Researcher: The target is thioredoxin.
Target sequence: MGKAVVLTDSTFDQIINSDKPVLVDFWAEWCGPCKMIGPLVEELASDYEGKAVIAKLNVDENPQITARFGVRSIPTLLVFKKGQVVDKQIGAVPKSVLAQKLAAQVA
Starting binder sequence: LDVAEFKRLARKHRRGPARQFVRQLYSFGFDVDDDDDDDDDDDDDDNLAKFLRSPLGRAFYRRFLRALR

Computed backbone of the complex, before any changes:
């Protein structure tokens, strides 16, 4: 069963330059809505195993990437394709919204 | 920074020119309007304290205070 990849400041660039689309969930322990969507992100990791990379990044532990992408609100989910941001979702939303954004990039 | 004082400040300014900052607190899961909580077991206050000490929280608080001037 697929699981979301844990990203850090040091591993971020390797992962977002994947040949598959990458969804990155920016979260923190103090963020209630982040915890609510966490299981949904893990479900997407299972659903898209082999089709996309699903990843999480803790903003308290990884301030460099958080600052680099100007993330001032969490949860924020960024979708990358070939190392470039191609979509962004600010705030907690249903799984179907996240899935739709990811599916648009897998095709 | 005292969590109770921060909540009072946010409630005071939720309708003023800094209201977007208070709205953003709700998006993080913080409810500053709730006066009705048990006082010794509120996980929201622990998380708010963690937020206020975090890099994002410190930057947010500075921007909020700047908007109040």
């Amino acid at each position: 069963m697929g699981k979301a990849v844990v990203l850090t400041d040091s591993t971020f660039d390797q992962i977002i330059n994947s040949d598959k689309p990458v969804l990155v969930d920016f979260w923190a322990e103090w963020c209630g809505p982040c915890k609510m969507i966490g299981p949904l992100v893990e479900e997407l990791a299972s659903d898209y195993e082999g089709k996309a990379v699903i990843a999480k990044l803790n903003v308290d532990e990884n301030p460099q990437i958080t600052a680099r992408f100007g993330v001032r609100s969490i949860p924020t989910l960024l979708v990358f394709k070939k190392g470039q941001v191609v979509d962004k979702q600010i705030g907690a939303v249903p799984k179907s919204v996240l899935a739709q954004k990811l599916a648009a990039q897998v095709a | 920074l005292d969590v109770a004082e921060f909540k009072r400040l946010a409630r005071k300014h939720r309708r003023g020119p800094a209201r977007q900052f208070v709205r953003q607190l709700y998006s993080f899961g913080f409810d500053v309007d709730d006066d009705d909580d048990d006082d010794d077991d509120d996980d929201d206050d622990d998380n708010l304290a963690k937020f206020l000490r975090s890099p994002l929280g410190r930057a947010f608080y500075r921007r909020f205070l700047r908007a109040l001037r």
Every structure and every effect on binding discussed here is computed by a prediction model; none is a laboratory measurement. The first variant combines F to S at position 28, P to G at 55 and L to F at 56. What do the old residues touch, and what happens?

Modeller: In the binder, F28 on helix 2 packs against the target's W30, S73 and I74. On helix 4, P55 only grazes target D60, while L56 covers W30, R72 and I74. Predicted affinity hardly moves, so the working design stays as it is. S28 swaps its packing for a side-chain hydrogen bond to the backbone of I74, and G55 has no steady contact. F56 spreads over W30, V59, T66, V71, R72, S73 and I74. Perhaps the wider aromatic contact at 56 offsets the apolar surface lost at 28.

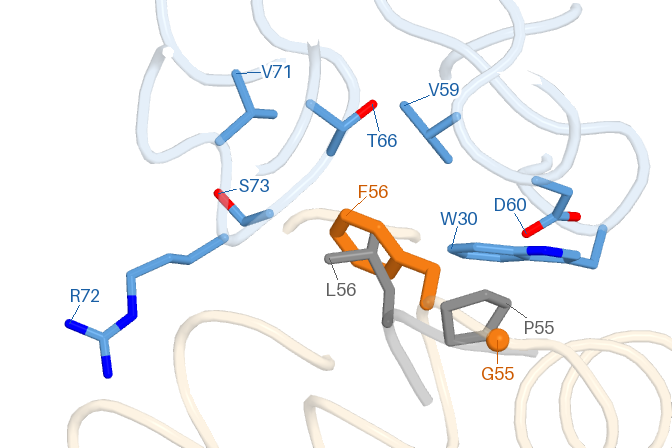
Close-up of L to F at position 56 and P to G at 55, with the old side chains gray, the new ones orange and target residues blue, including W30, D60 and R72. Throughout, dashed lines are the polar contacts of just the one model drawn; the description keeps to bonds found in a majority of the models.

Researcher: Next, K to W at position 50, F to M at 51 and R to W at 63?

Modeller: K50 and F51, on the binder's helix 3, both pack on target W30. R63, on helix 4, sits near target R72, positive beside positive. This variant is predicted to bind far more weakly, and the working design is kept. The model finds no dependable placement for the new side chains, so the contacts can't say which mutation does the harm.

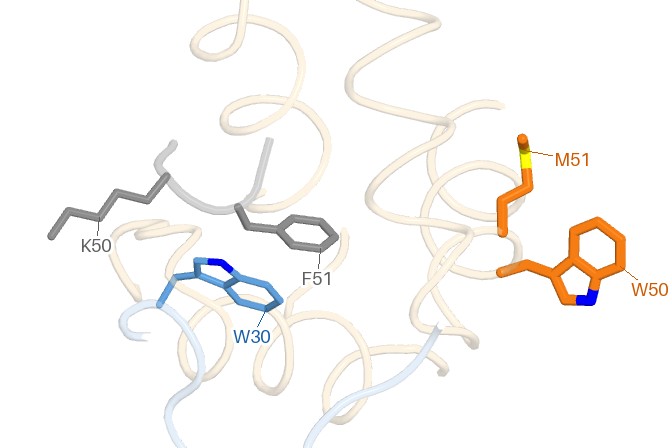
K to W at position 50 and F to M at 51, laid onto the earlier design's pose, near target W30.

Researcher: What about N to F at position 47, F to Y at 51 and R to K at 63?

Modeller: N47 is another helix 3 residue resting on target W30, beside F51; R63 again faces R72. The variant is a far poorer predicted binder and is dropped. Its pose is too uncertain to read contacts from. K63 keeps the positive charge, so a lost charge is unlikely to be the explanation.

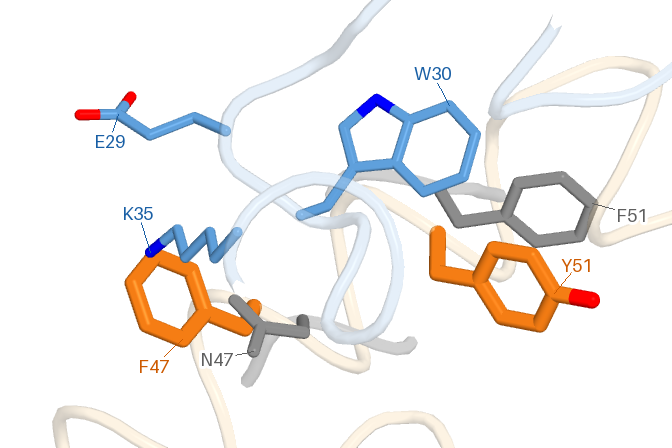
Close-up of N to F at position 47 and F to Y at 51, with target E29, W30 and K35.

Researcher: Then Q to F at position 24, F to L at 28 and L to A at 56?

Modeller: Q24, on helix 2, uses its side chain to hydrogen-bond the backbone of target R72. F28 and L56 supply the apolar packing already described. The modelled interface deteriorates badly, and the working design doesn't change. No trustworthy pose emerges. Alanine is much smaller than leucine, so lost apolar surface at 56 may contribute.

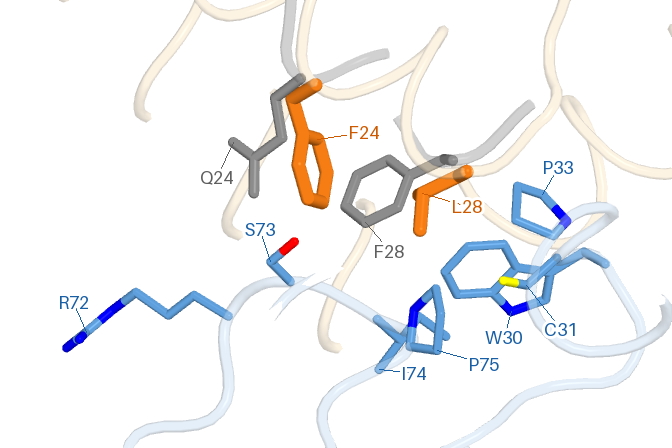
Q to F at position 24 and F to L at 28, laid onto the earlier design's pose, near target W30, R72, S73 and I74.

Researcher: A variant with four mutations: F to Y at position 30, N to L at 47, K to L at 50 and L to M at 56?

Modeller: F30, in the loop after helix 2, packs on target W30, as do N47 and K50. L56 reaches W30, R72 and I74. The variant underperforms in silico, so none of the four is carried forward. The new contacts can't be read with confidence, and nothing here separates one mutation's effect from another's.

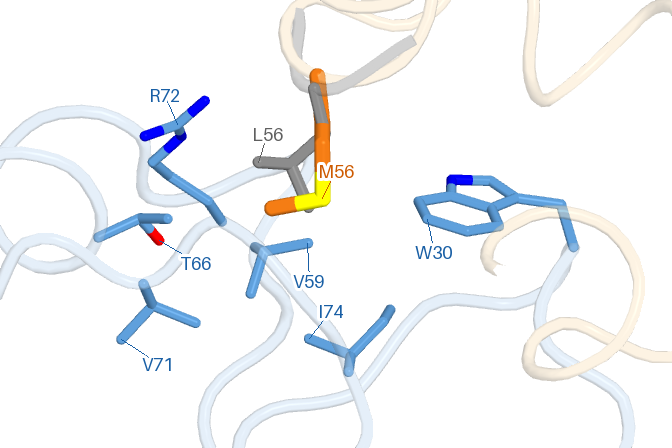
Close-up of L to M at position 56, with target W30, V59, T66, V71, R72 and I74.

Researcher: And F to A at position 30, F to M at 51, L to F at 56 and R to K at 63?

Modeller: F30 and F51 both lean on target W30, L56 covers W30, R72 and I74, and R63 sits by R72. This one is a poorer predicted binder, and the working design stands. Here the pose is readable. M51 still packs on W30, F56 gains the same broad contact as in the first variant, and K63 remains near R72. S54, unmutated, now packs on W30 and hydrogen-bonds D60. But A30 touches nothing steadily and F28 loses S73. Alanine is probably too small to replace the aromatic ring at 30.

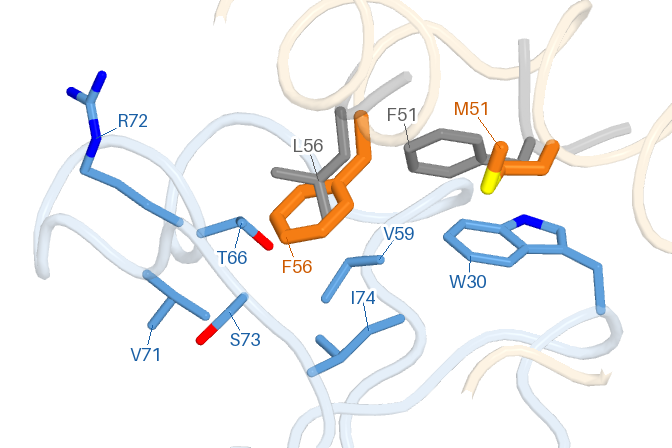
Close-up of L to F at position 56 and F to M at 51, with target W30, V59, T66, R72 and I74.

Researcher: Q to D at position 24, F to K at 28, N to I at 47 and P to I at 55?

Modeller: Q24 holds the R72 backbone, F28 packs on W30, S73 and I74, N47 rests on W30, and P55 grazes D60. Predicted affinity falls steeply, and all four mutations are discarded. The placement is unreliable. One plausible cost is the charged lysine at 28, where an apolar ring had been packing.

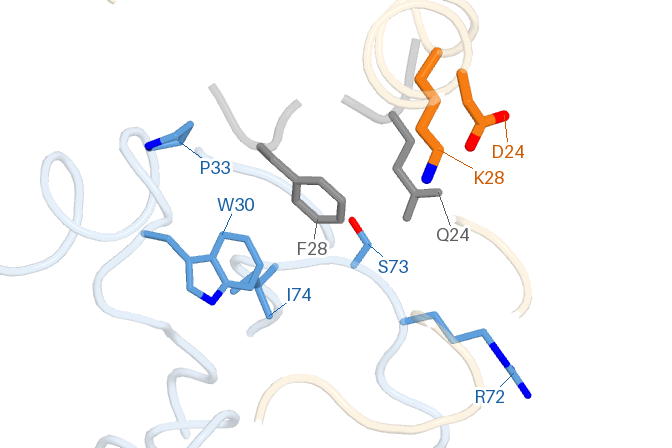
Q to D at position 24 and F to K at 28, laid onto the earlier design's pose, near target W30, P33, R72, S73 and I74.

Researcher: Q to Y at position 24, L to V at 56 and R to E at 63? That last one puts a negative charge near target R72.

Modeller: It does, replacing a like-charge neighbour, while Q24 gives up its hydrogen bond to the R72 backbone and L56 its packing on W30, R72 and I74. Even so, the variant is predicted to bind far more weakly, and the working design remains. With no settled pose, the charge idea is neither supported nor excluded. Valine's smaller side chain may cover less of the target at 56.

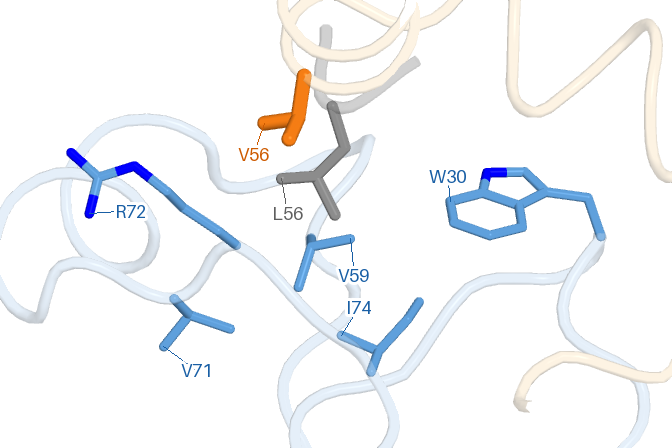
L to V at position 56, laid onto the earlier design's pose, near target W30, V59, V71, R72 and I74.

Researcher: F to L at positions 28 and 30, F to H at 51 and L to K at 56?

Modeller: All four old residues pack on target W30; F28 also reaches S73 and I74, and L56 also reaches R72 and I74. The variant is a far poorer predicted binder, and nothing is kept. The model can't place it convincingly. Lysine at 56 brings a charge into a largely apolar contact and close to positive R72, a likely penalty.

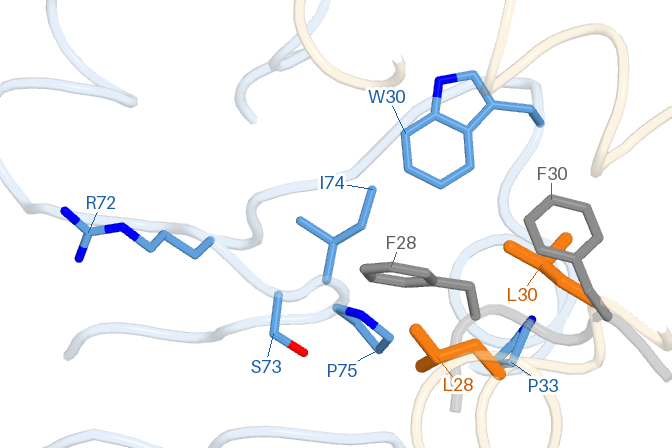
F to L at positions 28 and 30, laid onto the earlier design's pose, near target W30, P33, R72, S73 and I74.

Researcher: F to Y at position 30, P to I at 55 and R to Y at 63?

Modeller: F30 packs on W30, P55 makes slight contact with D60, and R63 lies near R72. In silico this variant falls far short of the working design, which is retained. Its contacts are too uncertain to explain the loss.

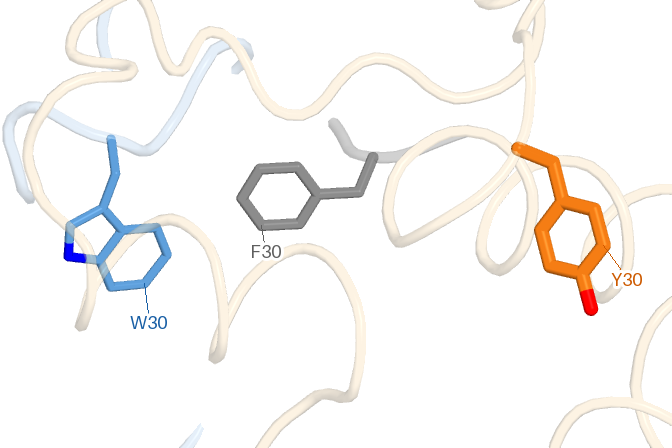
F to Y at position 30, laid onto the earlier design's pose, near target W30.

Researcher: Q to D at position 24, S to T at 27 and L to F at 56?

Modeller: Q24 hydrogen-bonds the R72 backbone, S27 on helix 2 lightly meets P33, S73 and I74, and L56 packs on W30, R72 and I74. This variant is predicted to bind more tightly, and all three mutations enter the working design. D24 now only brushes R72 and S73, while T27 adds light contact with P75 and G91. F56 covers W30, V59, T66, R72, S73 and I74, and its backbone hydrogen-bonds D60. P55 packs on D60, though K50 lets go of W30. The larger ring at 56 is a reasonable candidate for the gain, but the three mutations aren't separated.

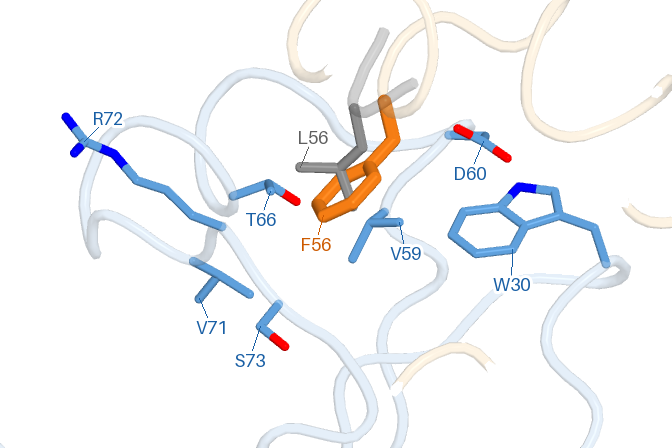
Close-up of L to F at position 56, with target W30, V59, D60, T66, V71, R72 and S73.

Researcher: From there, F to W at position 28, G to D at 29 and F to Y at 56?

Modeller: F28 packs on W30, S73 and I74; G29, in the loop, just meets P33; F56 has the broad contact just described. The modelled interface deteriorates, and the working design holds. W28 still packs on W30 and gains hydrogen bonds to G32 and I74, and D29 lightly touches G32 and P33. Y56 keeps its backbone bond to D60 and adds a side-chain bond to the R72 backbone, but its packing shrinks to W30. R63 also stops packing on R72. The added hydrogen bonds probably don't repay the lost packing.

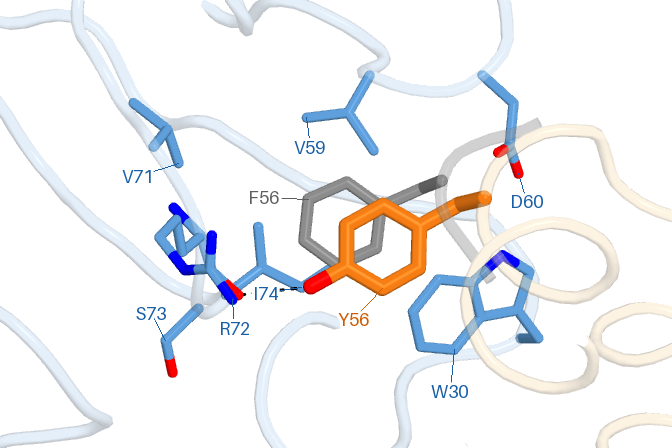
Close-up of F to Y at position 56, with target W30, V59, D60, V71, R72, S73 and I74.

Researcher: D to N at position 24, P to G at 55, F to L at 56 and R to H at 63?

Modeller: D24 brushes R72 and S73, P55 packs on D60, F56 makes its broad contact, and R63 packs on R72 despite the matching charge. Predicted affinity drops sharply, so the working design is unchanged. N24, G55 and H63 have no steady contact. L56 keeps W30, V59, R72 and I74 but loses T66, S73 and the backbone bond to D60. K50 returns to W30, evidently without rescuing the variant. Thinner contact across several positions fits the result.

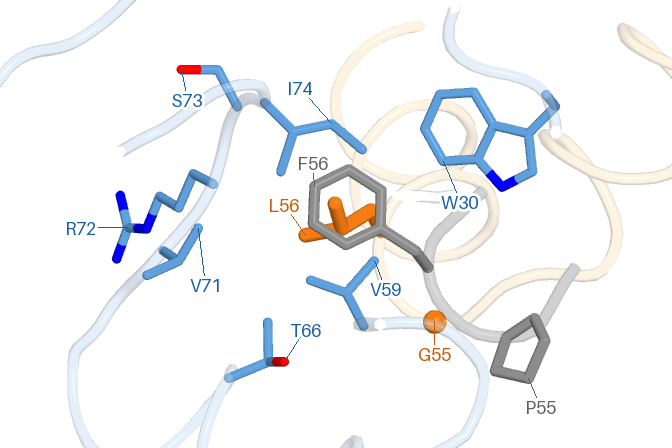
Close-up of F to L at position 56 and P to G at 55, with target W30, V59, T66, R72 and I74.

Researcher: F to M at position 28, F to L at 30, A to R at 59 and L to R at 65?

Modeller: F28 packs on W30, S73 and I74, and F30 on W30. A59 and L65, both on helix 4, have no steady contact. This variant outperforms the working design in silico and replaces it. M28 and L30 keep their predecessors' contacts, R59 just reaches P63, and R65 touches nothing. D24 now packs on S73 and F56 on V71, while R63 releases R72. Both core replacements stay apolar, which fits the retained packing, but the contacts don't show where the gain comes from.

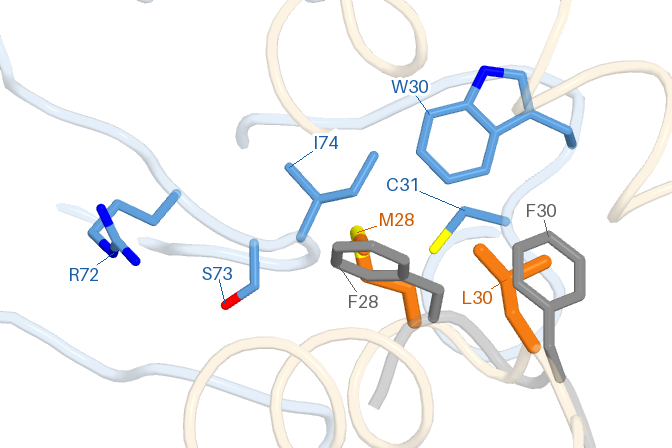
Close-up of F to M at position 28 and F to L at 30, with target W30, C31, R72, S73 and I74.

Researcher: Now three residues away from the contacts: R to A at position 14, Q to E at 20 and R to Q at 69?

Modeller: None of the three old residues has a steady target contact; Q20 is on helix 2, the others in loops. The variant is a better predicted binder, and all three mutations are carried forward. E20 now lightly touches R72, while A14 and Q69 stay clear of the target. Opposite charges at E20 and R72 may help, though the other two changes can't be ruled out.

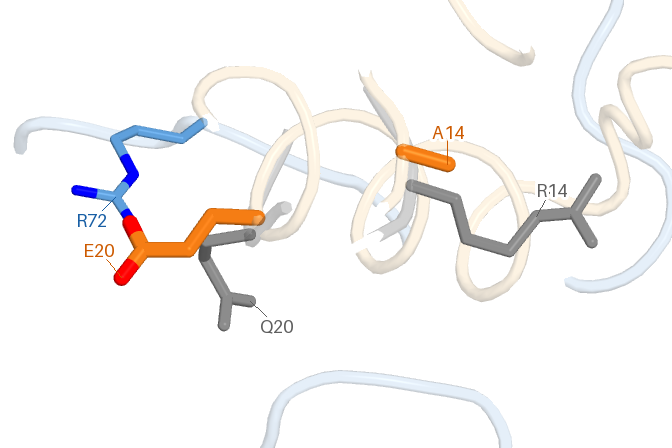
Close-up of Q to E at position 20 and R to A at 14, with target R72.

Researcher: D to L at position 24, S to K at 54 and F to W at 56?

Modeller: D24 packs on S73. S54, in the loop before helix 4, hydrogen-bonds W30 and D60. F56 packs on W30, V59, T66, V71, R72 and S73, with its backbone bonded to D60. The variant is predicted to bind far more weakly and is set aside. No pose can be trusted. Tryptophan is bulkier than phenylalanine and may not fit the same space, but the other two mutations could matter as much.

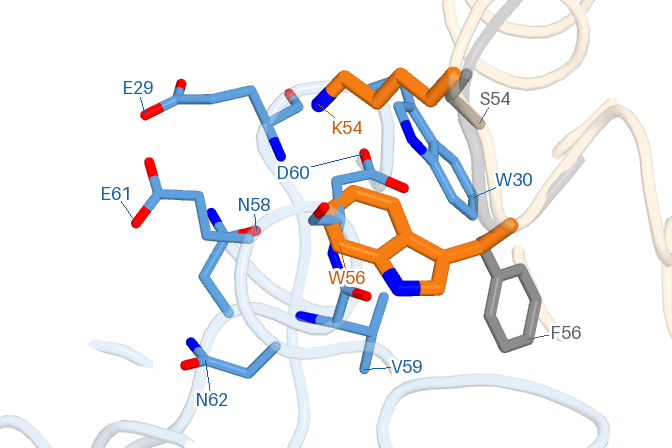
F to W at position 56 and S to K at 54, laid onto the earlier design's pose, near target W30, V59, D60 and E61.

Researcher: Y to K at position 26, D to E at 37 and D to R at 46?

Modeller: Y26 is on helix 2, D37 and D46 are in the long loop, and none contacts the target steadily. Predicted affinity stays about level, so the working design is left alone. The new residues make no steady contact either, which fits the flat result. R63 packs on R72 again, with no visible benefit.

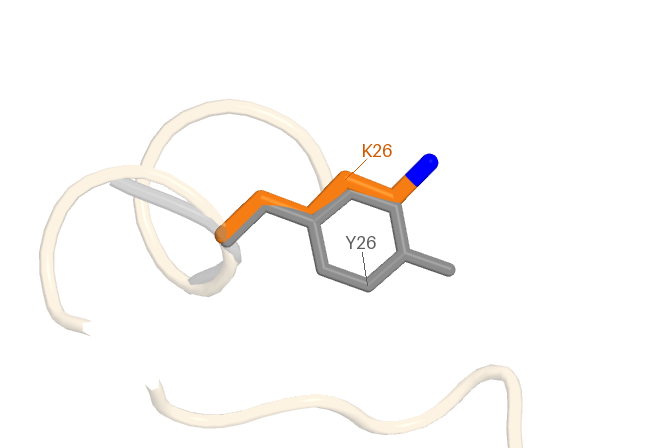
Close-up of Y to K at position 26, with no target residue close enough to be drawn.

Researcher: Last, N to E at position 47, F to H at 56 and R to A at 59?

Modeller: N47 packs on W30, F56 has its broad packing and backbone bond to D60, and R59 lightly meets V59, P63 and T66. The variant is a far poorer predicted binder, and its mutations are rejected. E47 only skims W30 and target E29, another negative charge. H56 keeps the D60 bond and gains a side-chain bond to the R72 backbone, but loses T66, V71 and S73. A59 touches nothing. Reduced packing at 56 is a likely contributor.

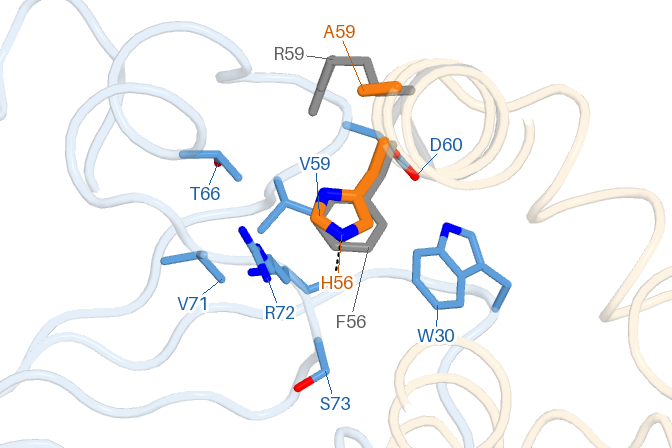
Close-up of F to H at position 56 and R to A at 59, with target W30, V59, D60, T66 and R72.

Researcher: So which design finishes ahead?

Modeller: The one carrying R14A, Q20E, Q24D, S27T, F28M, F30L, L56F, A59R, L65R and R69Q. It is predicted to bind far more tightly than the start.
Final binder sequence: LDVAEFKRLARKHARGPAREFVRDLYTMGLDVDDDDDDDDDDDDDDNLAKFLRSPFGRRFYRRFRRALQ

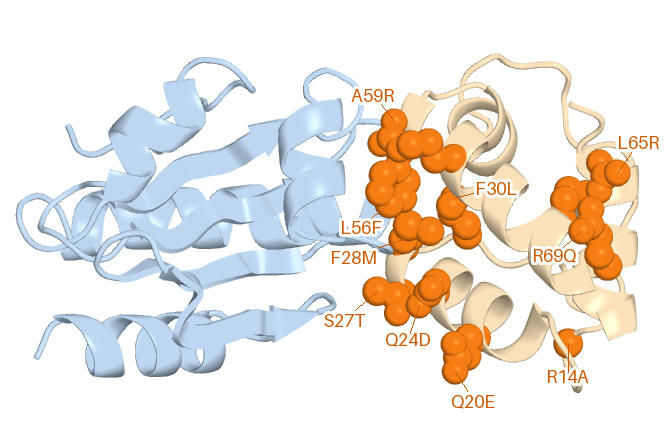
The whole final complex, with the target pale blue, the binder pale orange and the side chains that differ from the start shown as orange spheres.

Researcher: What does thioredoxin want from a binder, then?

Modeller: The predictions favor an apolar surface gathered around target W30 and running on to V59, T66 and the stretch from V71 to I74. Position 56 carries the most contact, and phenylalanine suits it best within the working design. Smaller, polar or charged replacements there, and tryptophan, appear only in losing variants, always with other mutations.

Positions 28 and 30 favor apolar side chains that reach W30. Methionine at 28 and leucine at 30 work together in the final design, although leucine at 30 also appears in a losing combination. Keep F51 and N47 on W30, since every variant that changes either one loses. S54 and P55 are worth keeping beside D60: lysine at 54 and isoleucine at 55 occur only in losers, while glycine at 55 is neutral once and losing once.

Near R72, a negative charge at 20 or 24 is compatible with the best predictions, but aspartate at 24 also appears in a failed variant. Avoid trading broad packing for a single hydrogen bond, and don't count on the K50 contact, which the improved designs do without. Since the mutations always arrive in groups, each of these preferences is a lead to test singly.